A single tryptophan stands out in the target, a KaiC-like domain-containing protein from a Desulfurococcaceae archaeon. It lies on a helix near the end of the chain, and the site examined here comprises that helix, the neighbouring strands and the loop that leads from one to the other.

Target sequence: MRVISDLRELMEVVYGRDVVLVVISRTGVPEARVLQKTLRRIEEKSRGLVTTVMFLSEELKNDTVTISLFFKGVEVVRQDGIFGNEKKDYEALKWTISSVLNSRGVETPF

The starting design is a minibinder of 68 residues: QFLFDNLPLPKDFDEKDADLLKEEDGLKVYRLKIPYPEYGVTLYINPFVYDGKLIFVNALPPLSEEDQ

Predicted complex (target, then binder):
């Protein structure tokens, strides 16, 4: 998992990797802390297929957490909100990522 | 960048309008197809419901023609 706050750096990752999962949040949001563990598990269980990023933006005015999945530089999933539970959030993201990647011919190891 | 700030996601849905994709341990995941004419796209919207309560949604583009 990478922590990024510069948009240019985020775009370099998104365009430099085939599969990138991005969490967009303000610093200190409790749901974002749950997602740190979730993102680490996703990256580990995907065996390097999914690169995970925590993108911290001080420009956000609320504590809403957004998740985007990029496939070959294109946003293919947008999610506003989470369960707030590591296991449930992991299972939901795993299902979502597998559904999208499998439909595009990419087999997921989880 | 592409869809971050300009795509309003629904905060509510009618289960009669949706296909049930997954049900396990109190979790239900549905699929809706919602047109966004102002963006020229139709997206799959997947509500995640736990214990009868909508928790969040995510949006995907329509799957390939094989998955219609």
């Amino acid at each position: 998992m990478r922590v990024i706050s510069d948009l240019r750096e985020l775009m370099e990752v998104v365009y430099g990797r085939d599969v990138v999962l991005v969490v967009i949040s303000r610093t200190g949001v409790p749901e974002a802390r749950v997602l740190q563990k979730t993102l680490r598990r996703i990256e580990e269980k995907s065996r390097g297929l999914v690169t995970t990023v925590m993108f911290l933006s001080e420009e956000l005015k609320n504590d809403t957490v957004t998740i985007s999945l990029f496939f070959k530089g294109v946003e293919v999933v947008r999610q506003d909100g989470i369960f707030g539970n590591e296991k449930k959030d992991y299972e939901a993201l795993k299902w979502t990522i597998s559904s999208v990647l499998n439909s595009r011919g990419v087999e997921t190891p989880f | 960048q592409f869809l971050f700030d300009n795509l309003p996601l629904p905060k509510d849905f009618d289960e009669k309008d949706a296909d049930l994709l997954k049900e396990e341990d109190g979790l239900k995941v549905y699929r809706l197809k919602i047109p966004y004419p102002e963006y020229g796209v139709t997206l799959y919207i997947n509500p995640f419901v736990y214990d009868g309560k909508l928790i969040f949604v995510n949006a995907l583009p329509p799957l390939s023609e094989e998955d219609q």

All structures and binding effects described here are computational estimates, and only experiments could confirm them. Each trial applies one or two mutations to the incumbent, the best design so far, and is judged against it. The starting design is the first incumbent, although the model cannot place it on the target with confidence.

## Trial 1: L7Y+V29E

The pair L7Y+V29E is predicted to impair binding. The first mutation puts an aromatic ring into a binder loop, and the second replaces a small hydrophobic side chain on the binder's second strand with a charged one. Neither design has a reliable position on the target, so there are no contacts to explain the difference. The starting design remains the incumbent.

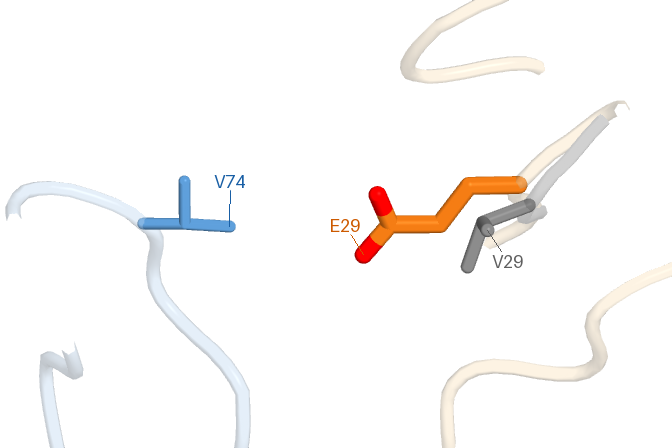
V29E near target V74, with the old binder laid onto the new pose; in the close-ups, the old side chain is gray, the new one orange and target residues blue. In every panel, a dashed line is a polar contact in that particular model; the text follows the consensus of the predictions, so the two can differ.

## Trial 2: Q1N

Q1N leaves predicted binding essentially unchanged. It shortens the binder's first side chain by one methylene while keeping the amide, a modest chemical change. The placement on the target stays uncertain, and the mutation is not retained.

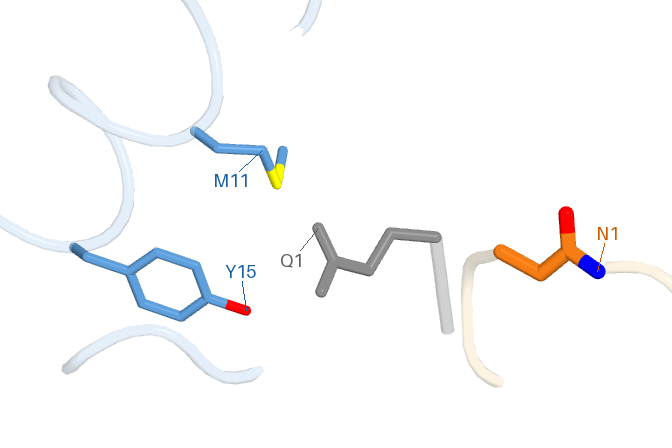
Q1N shown with target M11 and Y15.

## Trial 3: I55K

With I55K, the design is more likely to bind, by the model. The complex now has a well-defined arrangement, in which K55, on the binder's fourth strand, rests against F83 in the target's loop. Lysine can lay its methylene chain along an aromatic ring while leaving its charge in water, which may suit the border of an interface. Since the isoleucine design offers no dependable contacts for comparison, this explanation is tentative. The variant becomes the incumbent.

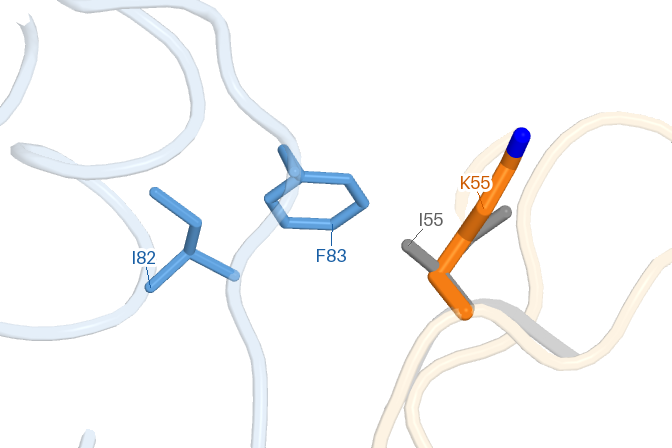
I55K shown with target I82 and F83.

## Trial 4: F48L+A59P

A large predicted loss follows from F48L+A59P. In the incumbent, F48 on the binder's third strand lies against target F83, A92 and W95, spanning loop and helix, while A59 forms a backbone-to-backbone hydrogen bond with target R78. The variant has no convincing placement.

Leucine offers less surface than phenylalanine to the two aromatic residues. Proline lacks a backbone NH and fits poorly in a strand, so it could disrupt the pairing with R78. Either mutation might be responsible, and both are discarded.

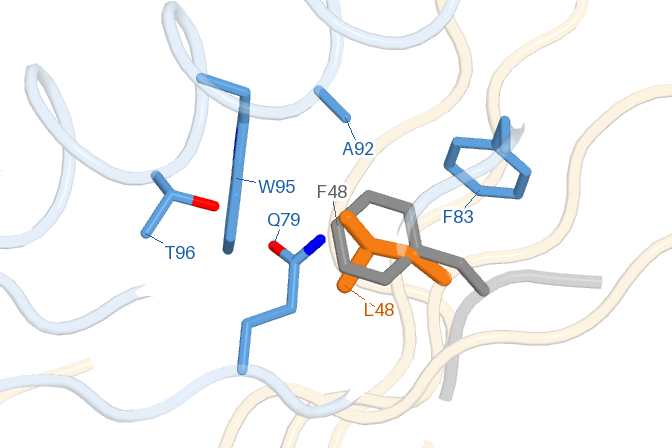
F48L shown with target Q79, F83, A92, W95 and T96.

## Trial 5: Y50V+N58Q

Y50V+N58Q is predicted to strengthen binding. Binder Y50 touches target K88 and hydrogen-bonds to it, whereas V50 lies against F83 instead. On the fourth strand, Q58 keeps the hydrogen bonds that N58 makes to target Q79 and T96, along with its packing against V77 and Q79, and adds packing against T96.

Valine favors strand conformations and gives F83 a nonpolar neighbour, and the longer glutamine may fill the space between the target's strand and helix more fully. Their separate contributions are unknown, but together they outweigh the lost hydrogen bond in the model. Both are carried forward.

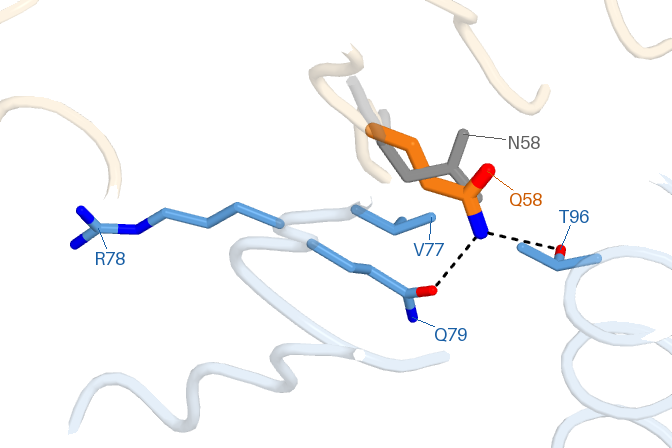
N58Q shown with target V77, R78, Q79 and T96.

## Trial 6: K22E+F56Q

The variant carrying K22E+F56Q is far less likely to bind, by the model. K22, on the binder's first strand, lies against target W95, and F56, on the fourth, covers Q79, G81, I82 and F83. After the mutations, the binder can no longer be positioned reliably.

Glutamate is shorter than lysine and brings a negative charge to an electron-rich ring, while glutamine replaces a broad nonpolar face with a flexible polar group. Both changes plausibly cost packing, and the incumbent stands.

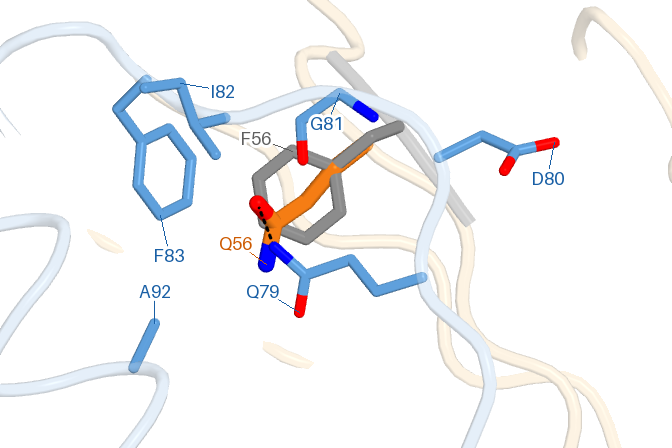
F56Q shown with target Q79, D80, G81, I82, F83 and A92.

## Trial 7: L3A+F56G

L3A+F56G is predicted to weaken binding greatly. In the incumbent, binder L3 touches target E75 and makes a backbone hydrogen bond to it. Alanine trims that side chain, and glycine removes the whole ring that covers the target's loop, besides making the binder's strand more flexible. No dependable complex remains. The missing ring is a likely cause, though the pair does not isolate it, and neither mutation is kept.

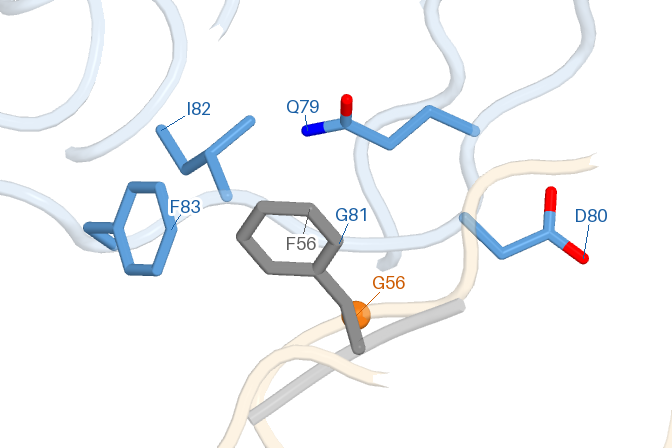
F56G shown with target Q79, D80, G81, I82 and F83.

## Trial 8: F56I+Q58L

For F56I+Q58L, the result is a large predicted loss. Both new side chains are hydrophobic, yet the model no longer settles on a binding arrangement. Branched isoleucine probably cannot reproduce the flat contact of F56 with the target's loop, and leucine cannot make the hydrogen bonds of Q58 to target Q79 and T96. Hydrophobicity alone therefore seems insufficient along this strand. The variant is set aside.

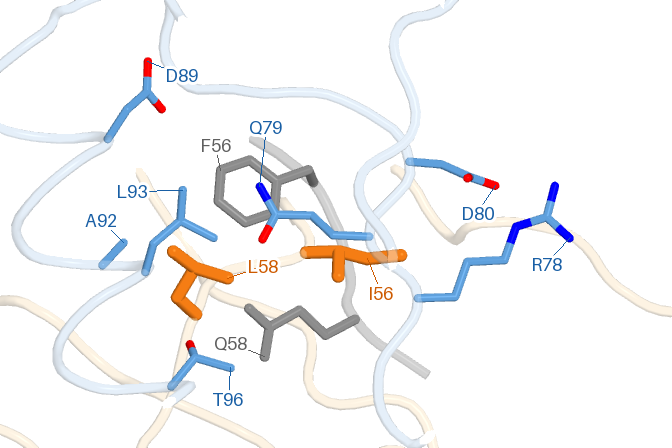
Q58L and F56I, with the variant laid onto the earlier design's pose, shown with target R78, Q79, D80, D89, A92, L93 and T96.

## Trial 9: A59S+P61S

The substitutions A59S+P61S are predicted to impair binding severely. The incumbent's A59 pairs with the backbone of target R78, and its P61, in the loop after the fourth strand, touches V76. Neither contact can be assigned in the variant, whose position is uncertain.

Serine can still form backbone hydrogen bonds, so the old contacts do not fully explain the loss. Its hydroxyl may be unwelcome beside the nonpolar V76, or the mutations may alter the local backbone. The incumbent is unchanged.

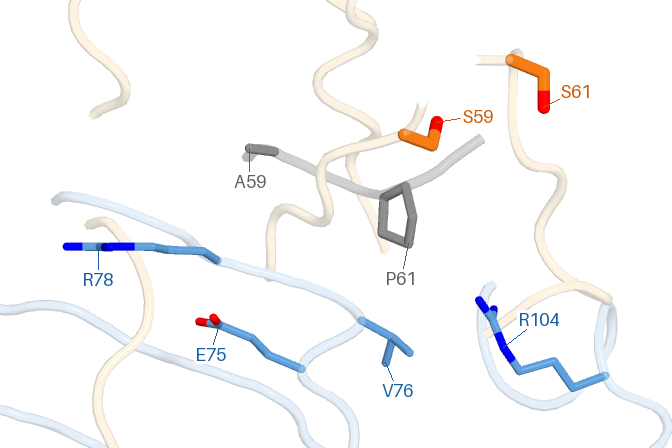
A59S and P61S, with the variant laid onto the earlier design's pose, shown with target E75, V76, R78 and R104.

## Trial 10: F56W+Q58Y

F56W+Q58Y makes the design much less likely to bind, by the model. The mutations enlarge two side chains on the same face of the binder's fourth strand, and the defined complex disappears. Tryptophan may be too bulky for the surface around target G81 and F83, or tyrosine too large and rigid to replace the amide between Q79 and T96. The trial cannot distinguish these possibilities, and both mutations are dropped.

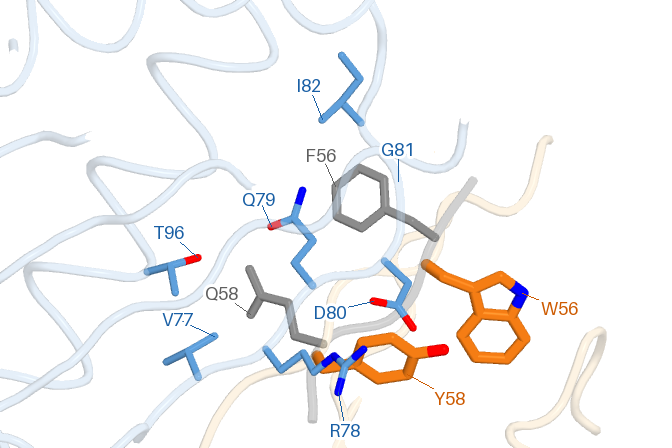
Q58Y and F56W, with the variant laid onto the earlier design's pose, shown with target V77, R78, Q79, D80, G81, I82 and T96.

## Trial 11: K22A

On its own, K22A produces a large predicted loss. Lysine reaches target W95, whereas with alanine the model has no firm placement for the binder at all. Because this is a single mutation, it shows that the side chain at position 22 matters to the prediction, probably by covering the tryptophan ring. It does not establish whether length or charge is the useful property. K22 stays in the incumbent.

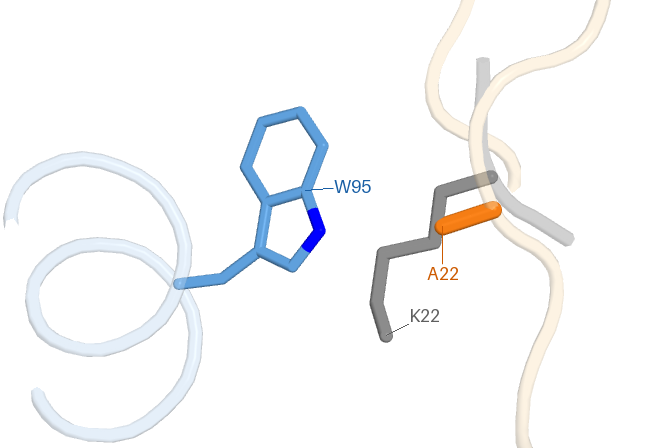
K22A shown with target W95.

## Trial 12: L27I+P61A

L27I+P61A is predicted to improve binding. On the binder's second strand, I27 keeps the leucine's contact with target F83 and also reaches K88. A61 still touches target V76 and now forms a backbone-to-backbone hydrogen bond with it, although binder L60 loses contact with V77.

Replacing proline frees a backbone NH, which plausibly extends the pairing along the target's strand. Serine also supplies that NH, so the predicted loss in trial 9 may reflect its polarity or the accompanying A59S. Here the credit cannot be divided, and both mutations enter the incumbent.

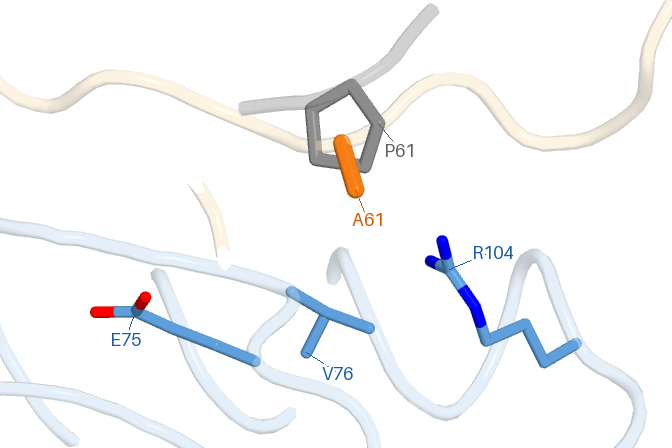
P61A shown with target E75, V76 and R104.

## Trial 13: L7M+A61E

With L7M+A61E, predicted binding weakens sharply. Binder position 7 makes no consistent target contact as either residue. E61 gives up both the packing and the backbone bond to target V76, instead hydrogen-bonding to S99 and touching S103.

The binder shifts as a whole. Its F4 gains contact with V76, V57 meets Q79, and Q58 pairs with the backbone of R78. Meanwhile, F2 leaves target F70, and the backbone hydrogen bonds from L3 to E75 and from F4 to R78 are lost. A charged side chain beside V76 may drive this rearrangement, though an indirect effect of L7M is not excluded. Neither mutation is retained.

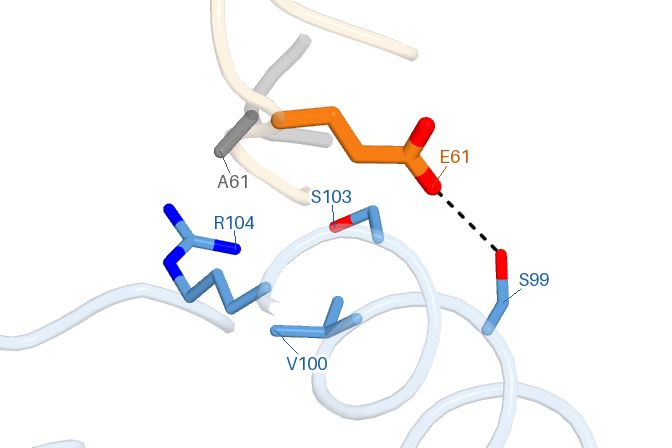
A61E shown with target S99, V100, S103 and R104, with the old binder laid onto the new pose.

## Trial 14: L3E+F56Y

L3E+F56Y yields a predicted gain. Binder L3, which by now has packing and backbone hydrogen bonds with target E75 and R78, gives way to a glutamate with no persistent contact. Y56 covers the same residues as F56: Q79, G81, I82 and F83.

Elsewhere, binder F4 gains contact with V76 but loses its backbone bond to R78, and F2 leaves F70. Binder D25 gains a backbone hydrogen bond to target K88, while approaching the like-charged E91. These mixed changes do not clearly explain the gain. They do show that tyrosine, which preserves the phenyl ring, is accommodated at 56 and that leucine is dispensable at 3 in this design. The variant becomes the incumbent.

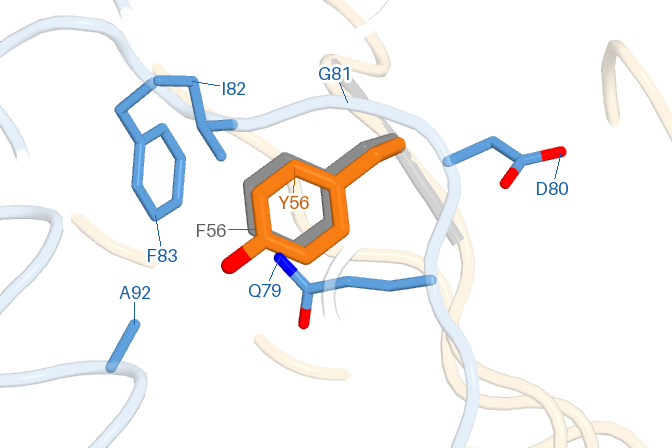
F56Y shown with target Q79, D80, G81, I82, F83 and A92.

## Trial 15: F4N+A61V

The combination F4N+A61V is predicted to impair binding substantially. Binder F4 lies along target E75, V76, V77 and R78, but N4 only grazes R78. V61 preserves both the packing and the backbone bond with V76, and binder L60 regains contact with V77.

The contacts thus point to the loss of the phenylalanine, whose broad ring a small polar amide cannot replace. Valine is not tested alone and could also contribute. The incumbent is kept.

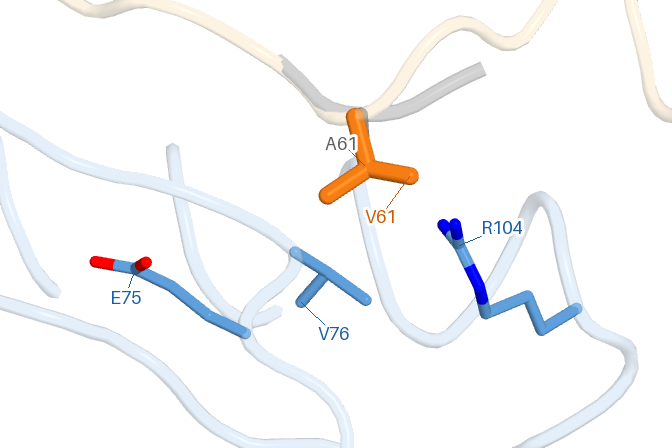
A61V shown with target E75, V76 and R104.

## Trial 16: K22Y

K22Y makes the design more likely to bind, by the model. Both side chains lie against target W95, so the partner stays the same while the chemistry changes. A rigid aromatic ring probably offers the tryptophan a broader surface than a flexible lysine chain does. Taken with K22A, this suggests that position 22 needs enough bulk to cover W95, and that a positive charge is unnecessary. Y22 is carried forward.

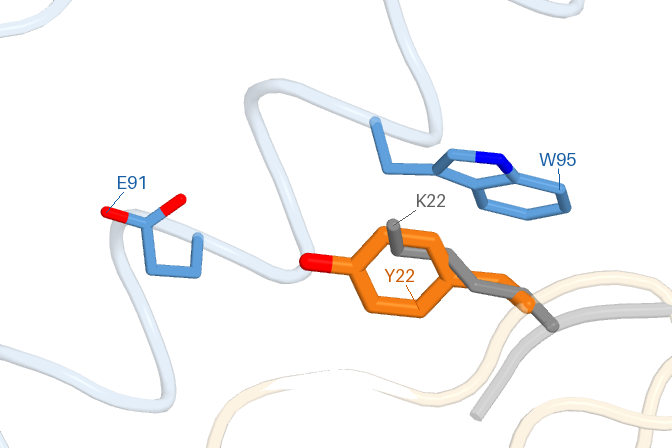
K22Y shown with target E91 and W95.

## Trial 17: A61L

A61L is predicted to weaken binding. Leucine keeps the backbone hydrogen bond with target V76 but loses the packing against it. The larger side chain may have to turn away from a space that suits a methyl group, so added hydrophobic bulk brings no benefit here. Alanine is retained.

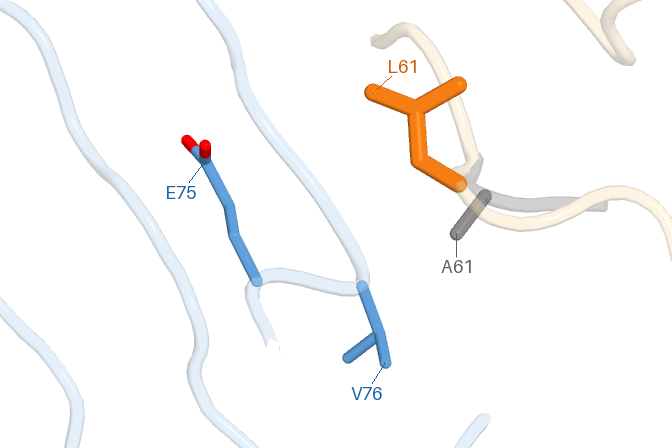
A61L shown with target E75 and V76.

## What the target asks of a binder

The best design is the incumbent from trial 16, which carries L3E+K22Y+L27I+Y50V+I55K+F56Y+N58Q+P61A. It is far more likely to bind than the starting design, by the model, and its interface is predicted with confidence.

Final sequence: QFEFDNLPLPKDFDEKDADLLYEEDGIKVYRLKIPYPEYGVTLYINPFVVDGKLKYVQALAPLSEEDQ

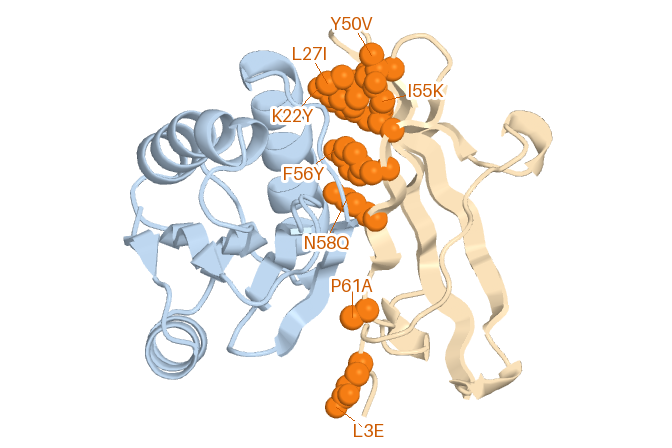
The final complex, with the target in pale blue, the binder in pale orange and the side chains that differ from the start as orange spheres.

The predictions favor a binder that covers the target's two aromatic residues, W95 and F83. W95 is met by binder L21, Y22, V29 and F48, and single mutations at position 22 favor tyrosine over lysine, and lysine over alanine. F83 is surrounded by I27, F48, V50, K55 and Y56. Lysine is preferred to isoleucine at 55, while 56 appears to need a phenylalanine or tyrosine ring. Every design with a smaller or larger residue at 56 incurs a large predicted loss, though always with another mutation present.

Along the target's strand, the predictions favor backbone pairing from binder A59 to R78 and from A61 to V76, with a small nonpolar side chain at 61. An amide at 58 bridges target Q79 and T96, and F4 covers the stretch from E75 to R78, beside a salt bridge from binder D5 to R78.

The clearest changes to avoid are truncating position 22 and putting leucine at 61. Evidence from paired mutations also argues against proline at 59, glutamate at 61, loss of the amide at 58, and removal of the aromatic rings at 4, 48 and 56.